Side-chain choices for a minibinder against an Immunity protein 40 domain

This site asks a binder to handle two kinds of chemistry side by side. A short strand offers backbone groups for hydrogen bonding, while the neighbouring helix presents nonpolar side chains among acidic and polar ones. A partner has to cover the greasy surface without stripping water from polar groups that it cannot satisfy. The target is an Immunity protein 40 domain-containing protein from Pseudomonadota, and the sequence used may be a single domain of it.

Target sequence: MTFLPPELALQSISHREIVLPLNAAIEAVDYFASKQIHILGWEGWILAEDGRVGHGSAPQGTTNLEDLSPLDAAELCRQTIPIAAREWSRDHPDSTDRLHFCITILCEPVPKIART

Starting minibinder, 75 residues: NVVLIELDDGSILRVRVIERDGIPILEMEWQGKIYELEYFVGSFFPFRADDQLYYLYTTEDEEGRLQARPEPLKQ

Predicted starting complex, target first:
């Protein structure tokens, strides 16, 4: 997780995606905003008690934020992630699942380096 | 079915779900400007009215009817 400070990256339940619990997700959004890293969207992920990870009953989130400024995209995520968390908890009061937030960012372009 | 929503400045946002080639589309209209995105229940849809960025949070009531709640993005 080369785009996050180690203390946030260690909280991700995925090695390939940025998938964080609520508080870490907000910290990551703030970090991305401070670096002007463009957030493209977020979606909810569920960590089941048995360790399975998937979308399940998770909130749908947002997509297609590339037309916003990096700061506006971050502010949208900062405001909508907690709303989704509260509504999910209200709708699943007895669940043992743990809600996480997959955050998609605009990666730096990979240089077109000859592979041969 | 159209949902009419009054924004903070008193203007009206018109929201409906239409179908295009079998895909549900959320259509939002504000003062002649049209915004269309694929519709997913429980999603947050950004849109800009004048210079104010909003997001529309969509849910469904117990009868499956669209419920929509716009919020201005704090700046």
């Amino acid at each position: 997780m080369t785009f996050l400070p180690p203390e946030l990256a260690l909280q991700s339940i995925s090695h390939r995606e940025i998938v964080l619990p609520l508080n870490a997700a907000i910290e990551a959004v703030d970090y991305f905003a401070s670096k002007q890293i463009h957030i493209l969207g977020w979606e909810g992920w569920i960590l089941a008690e048995d360790g399975r990870v998937g979308h399940g009953s998770a909130p749908q989130g947002t997509t297609n934020l590339e037309d916003l400024s990096p700061l506006d995209a971050a502010e949208l995520c900062r405001q909508t992630i907690p709303i989704a968390a509260r509504e999910w908890s209200r709708d699943h009061p007895d669940s043992t699942d743990r809600l996480h937030f997959c955050i998609t960012i605009l990666c730096e372009p990979v240089p077109k380096i000859a592979r041969t | 079915n159209v949902v009419l929503i009054e924004l903070d400045d008193g203007s009206i946002l018109r929201v409906r779900v239409i179908e295009r080639d079998g895909i549900p589309i959320l259509e939002m209209e504000w003062q002649g400007k049209i915004y269309e995105l694929e519709y997913f229940v429980g999603s947050f849809f950004p849109f800009r009215a004048d210079d104010q960025l909003y997001y529309l949070y969509t849910t469904e009531d117990e009868e499956g009817r669209l419920q929509a709640r716009p919020e201005p993005l704090k700046q």

All structures and effects on binding described here come from computational prediction, and none from a laboratory measurement.

In the starting model, binder F44 on the fifth strand rests against target W42, G61, T62, T80, I83 and A84, and pairs its backbone with that of G61. Binder P46, L53 and Y55 extend the packing across target L68, D72, L76, T80 and I83. Binder R48 forms a salt bridge with target D72, and binder Y57 hydrogen-bonds to target E87. Near the end of the binder, L73 lies against target E75, L76 and Q79, while the backbone of binder K74 bonds to Q79. Edits always name binder residues, and each mutant is compared with the parent, the best design up to that point.

F40→H leaves predicted affinity about where it was. This binder loop position only grazes target Q60, whether it holds phenylalanine or the smaller, more polar histidine. With so little contact, the character of the ring probably matters little, and the parent keeps F40.

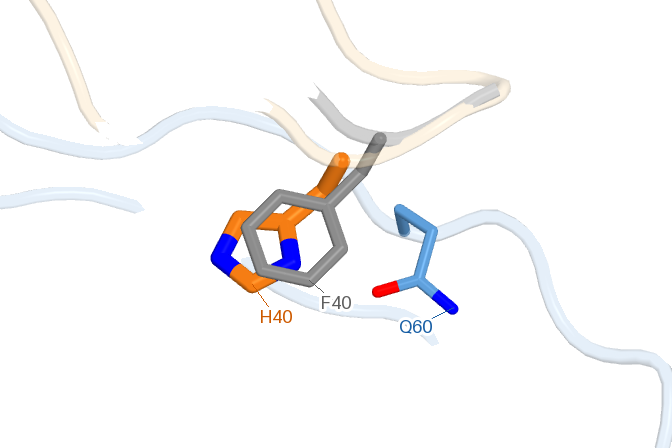
F40→H beside target Q60, with the old side chain in gray, the new one in orange and target residues in blue. These views use one predicted model apiece and draw its polar contacts as dashes; a bond that most other predictions lack is treated as absent in the text.

The double edit Y55→F/L73→S is expected to hurt. In the parent, Y55 covers target L76, T80 and I83, and L73 covers the adjoining stretch of helix. The mutant cannot be placed on the target with confidence, so it offers no contacts to compare. One edit removes a hydroxyl and the other trades a nonpolar side chain for a small polar one. Either could be responsible, and neither is kept.

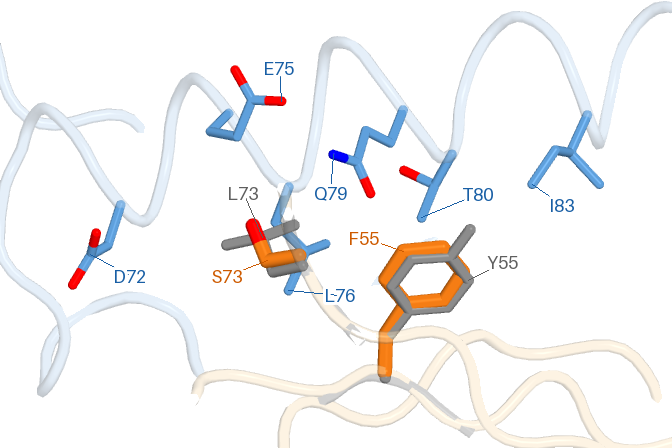
Y55→F/L73→S with target D72, E75, L76, Q79, T80 and I83.

With R69→Q/L73→A, predicted affinity falls steeply. Binder R69 has no consistent contact with the target, whereas L73 meets target E75, L76 and Q79, and the mutant has no reliable binding geometry. Cutting leucine back to a methyl group is the likelier cause, though the simultaneous loss of the arginine's charge prevents a firm assignment.

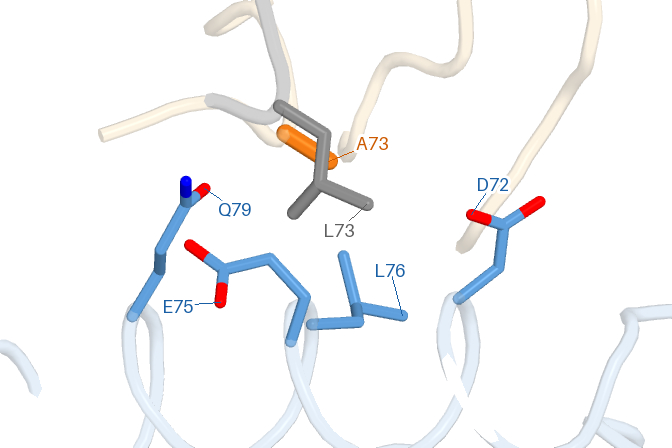
L73→A with target D72, E75, L76 and Q79.

L73→P, made alone, is far inferior by the score. The prediction again fails to settle on a bound arrangement, and here a single position is responsible. Proline cannot reach across the target helix as leucine does, and it also restricts the backbone, so both lost packing and a distorted binder loop may contribute.

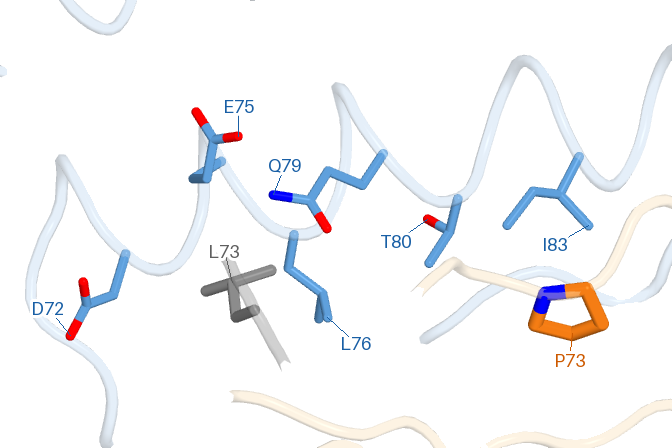
L73→P, laid onto the parent's pose, with target D72, E75, L76, Q79, T80 and I83.

R48→K/Y55→D is expected to hurt badly. The parent's salt bridge to target D72 and its ring packing on target L76, T80 and I83 give way to an uncertain placement. Lysine preserves the positive charge, but aspartate replaces an aromatic ring with a short, negative side chain facing a largely nonpolar patch on an acidic helix. That makes Y55→D the stronger suspect, although the two edits are not separated.

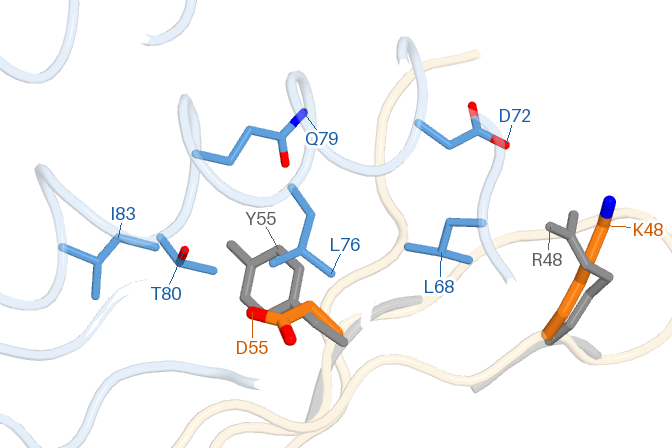
R48→K/Y55→D with target L68, D72, L76, Q79, T80 and I83.

G42→L makes no appreciable difference to predicted binding. The glycine, on the binder's fifth strand, only skims target Q60 and G61. Leucine makes backbone hydrogen bonds with both and packs against target P59 and E87. Binder V41 also gains a backbone bond to Q60, and binder Y57 reaches target I83. The contacts do not explain why this fuller interface brings no benefit, and the parent stays as it is.

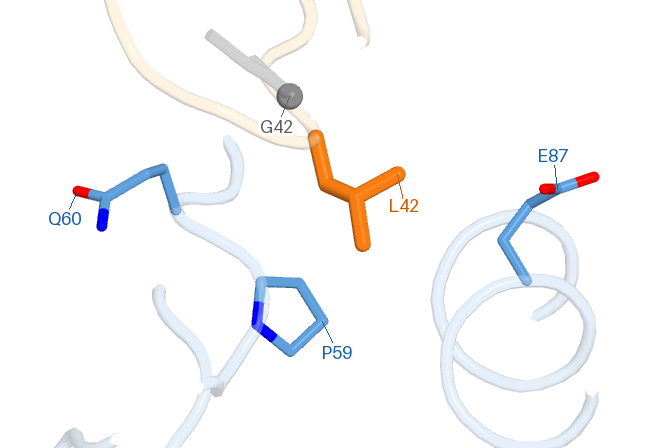
G42→L with target P59, Q60 and E87.

K74→R is level with the parent by the score. Both residues bond to target Q79 through their backbone, so exchanging one long, positive side chain for another plausibly leaves the interaction undisturbed. Lysine is retained.

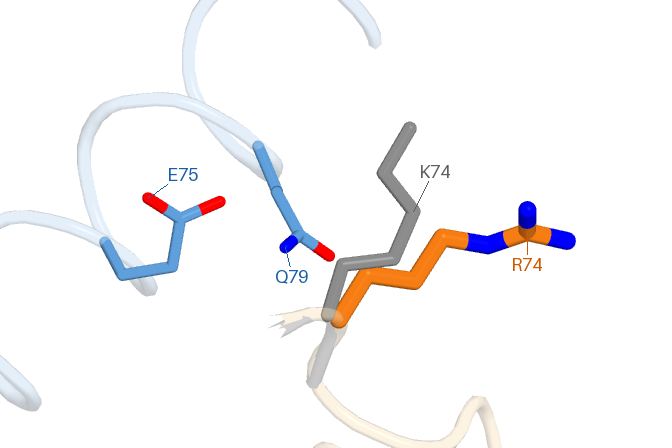
K74→R with target E75 and Q79.

After L73→T, predicted affinity falls. Leucine's packing against target E75, L76 and Q79 has no dependable counterpart, because the mutant's position on the target is uncertain. Threonine is shorter, more polar and branched close to the backbone. Since it hurts without proline's ring constraint, the replacements at this position together suggest a need for leucine's reach and nonpolar surface.

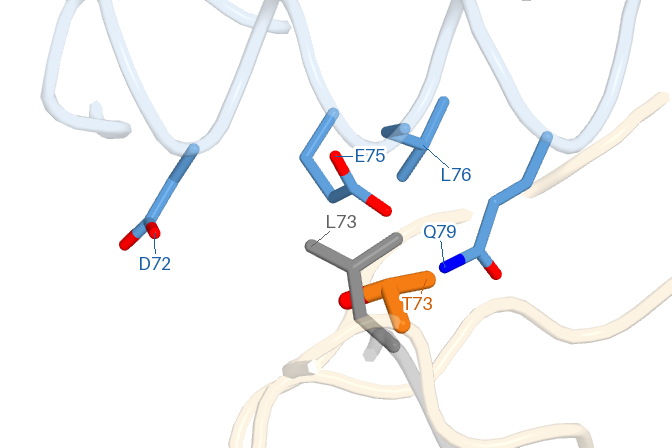
L73→T with target D72, E75, L76 and Q79.

L37→F is expected to help greatly, and this mutant becomes the parent. Leucine, on the binder's fourth strand, only brushes target N64, and phenylalanine has no consistent target contact at all. The differences appear elsewhere: binder F44 gains a backbone hydrogen bond to target T62, and binder Y57 settles against target I83. The larger ring may adjust the binder's sheet and thereby the way it meets the target. That remains an inference, and the Y57 contact is unlikely to suffice, since it also appears with G42→L.

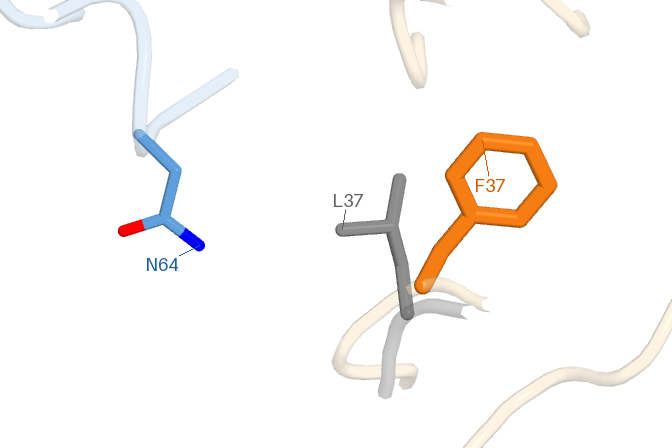
L37→F with target N64.

V41→A/F44→Y is inferior to this new parent by the score. Shortening the binder's loop valine removes a glancing contact with target Q60 and leaves one with T63. Tyrosine at 44 preserves the backbone bonds and most of the packing, but neither it nor binder Y57 now lies against target I83. The added hydroxyl may fit poorly there, although this pair alone cannot show which edit is at fault.

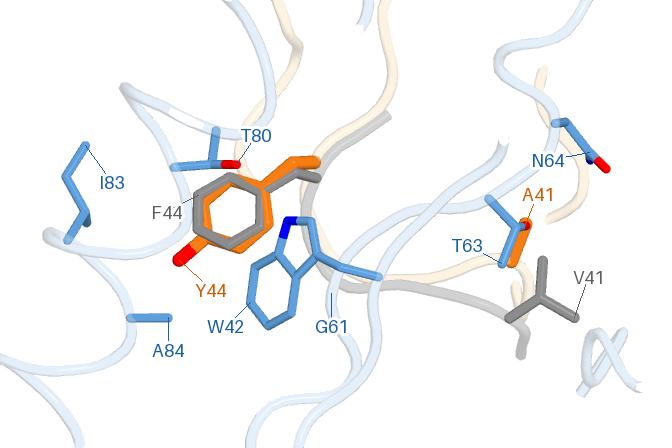
V41→A/F44→Y with target W42, G61, T63, N64, T80, I83 and A84.

With G42→N/S43→A, predicted affinity rises, and both edits are carried forward. Where glycine made only faint contact, asparagine packs against target P59 and forms backbone bonds with Q60 and G61. Position 43 gives up serine's backbone bond to target G61, while the alanine and binder F40 both come to rest on target Q60. A better fit along the target strand is a reasonable reading. However, leucine at 42 makes similar bonds in an earlier parent without benefit, so those bonds are an incomplete explanation, and the credit belongs to the pair.

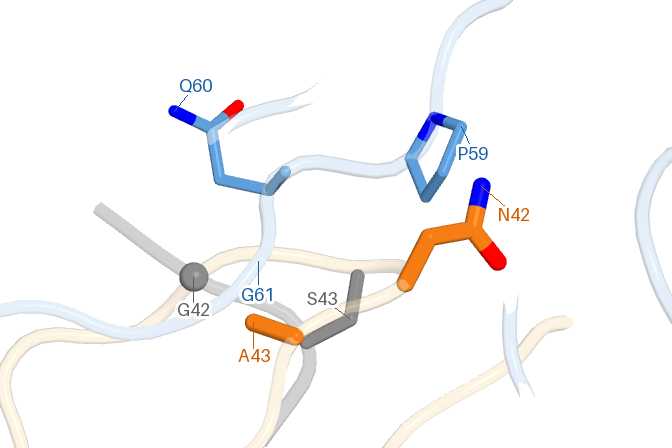
G42→N/S43→A with target P59, Q60 and G61, the old binder laid onto the new pose.

F45→Y is expected to be neutral. The phenylalanine has no stable contact in this parent, while tyrosine leans on target T63. Next door, binder F44 exchanges its backbone hydrogen bond to target T62 for one to T63. This looks like a rearrangement of roughly equal value, and it is not adopted.

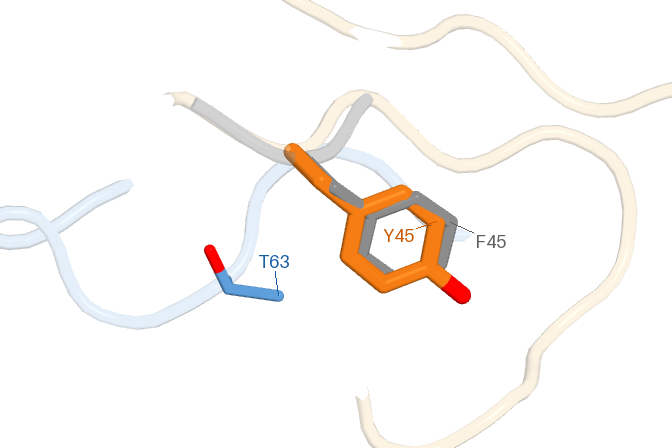
F45→Y with target T63.

F44→Y on its own lowers predicted affinity. The ring still meets target W42, G61, T80 and A84, and the backbone bonds survive, but binder residues 44 and 57 again lose their packing on target I83. The tyrosine is therefore enough to do harm without V41→A. Its hydroxyl probably adds unwelcome length and polarity in a mostly nonpolar recess, and the parent keeps phenylalanine.

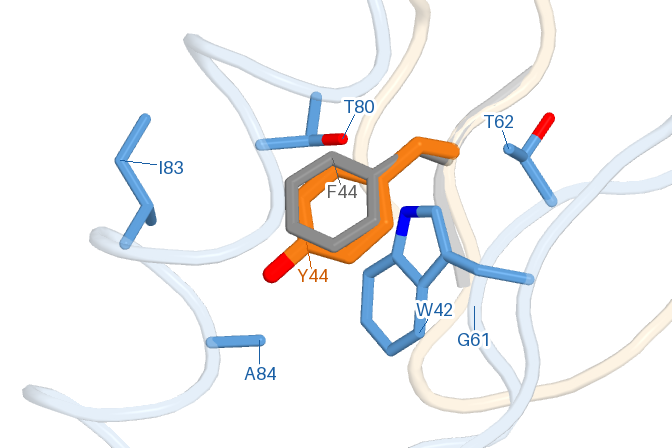
F44→Y with target W42, G61, T62, T80, I83 and A84.

Y35→T is superior by the score and joins the parent. Tyrosine, on the binder's fourth strand, makes no lasting target contact, and threonine only just reaches target L65. Nearby, binder F37 now packs against target T62, and the strand pairing shifts. Binder N42 and F44 lose their backbone bonds to target G61, and F44 stops packing there and pairs with the backbones of Q60 and T62. Threonine is well suited to strands, and its smaller size may let the sheet seat differently, which would make the benefit mostly indirect.

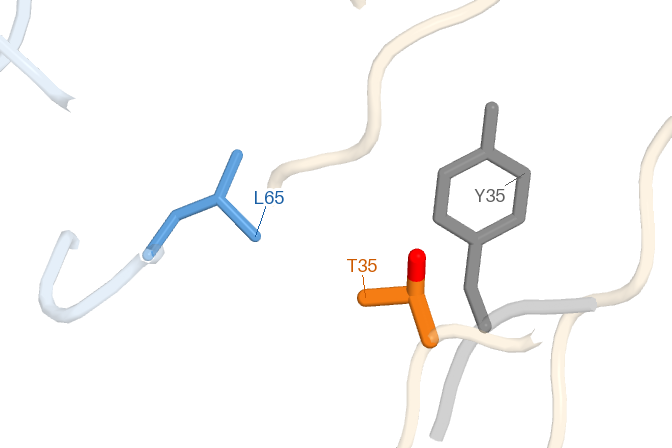
Y35→T with target L65, the old binder laid onto the new pose.

For F44→Y/D50→N, predicted affinity falls sharply. Tyrosine loses target I83 and A84, and its backbone pairs with G61 and T63 in place of Q60 and T62. Binder F37, F45 and P46 all move their packing from target T62 to T63, as though the strands had slipped. Binder loop position 50 has no steady contact in either form. The direction agrees with the other F44→Y mutants, but the larger penalty could reflect either D50→N or the changed parent.

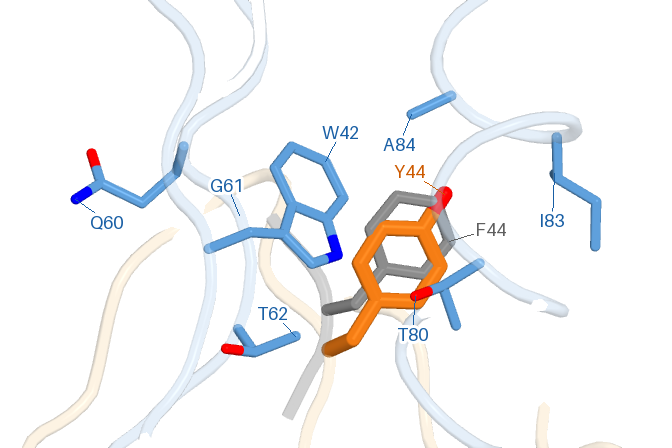
F44→Y with target W42, Q60, G61, T62, T80, I83 and A84.

L53→P is expected to hurt severely. Leucine, on the binder's sixth strand, spans target L68, D72 and L76, whereas proline reaches only D72. The disturbance also spreads: binder N42 and F44 lose their backbone bonds to target Q60, F44 returns to target G61, and binder F37 shifts from target T62 to T63. Proline lacks an amide hydrogen and fits strands poorly, so it probably distorts the sheet as well as uncovering the target's leucines.

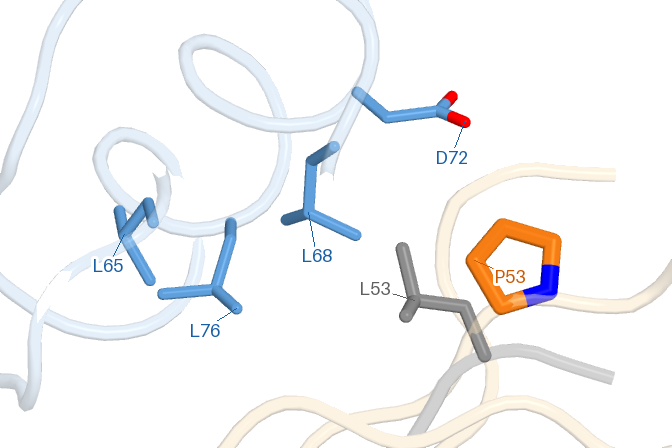
L53→P with target L65, L68, D72 and L76.

The best design overall carries Y35→T/L37→F/G42→N/S43→A. Its predicted binding is far better than that of the start, and its interface is modelled with confidence.

Final sequence: NVVLIELDDGSILRVRVIERDGIPILEMEWQGKITEFEYFVNAFFPFRADDQLYYLYTTEDEEGRLQARPEPLKQ

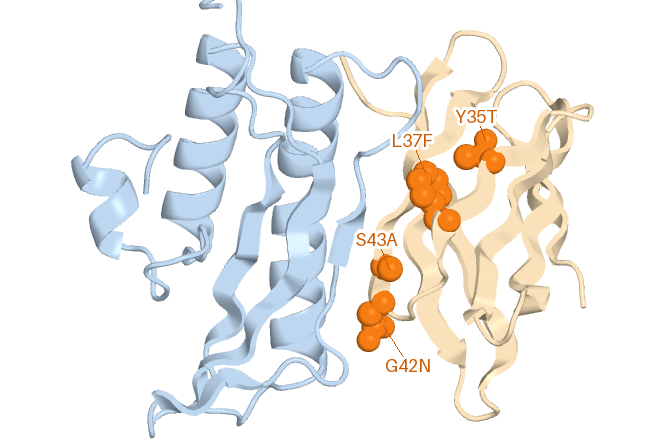
The final complex, with the target in pale blue, the binder in pale orange and side chains that differ from the start as orange spheres.

The predictions favor a binder that pairs its backbone with the target strand from Q60 to T62 while laying nonpolar side chains along the helix. At binder position 44 they prefer phenylalanine, seated against target W42, T80, I83 and A84. They prefer leucine at 53, over target L68, D72 and L76, and at 73, over target E75, L76 and Q79. Binder Y55 covers the helix between these positions and is worth keeping, although it is only ever changed alongside another residue. In the final model, polar contacts include binder R48 bonding to the backbone of target E66 and D67, and the backbone of binder K74 bonding to target Q79.

Around that core, the predictions favor threonine at binder position 35, phenylalanine at 37, and asparagine with alanine at 42 and 43, so positions with little direct contact deserve attention. The swaps tried at 40, 45 and 74 are tolerated without gain. What the predictions disfavor is a hydroxyl on the ring at 44, proline at 53 or 73, a short or polar side chain at 73 and, less certainly, a negative charge at 55.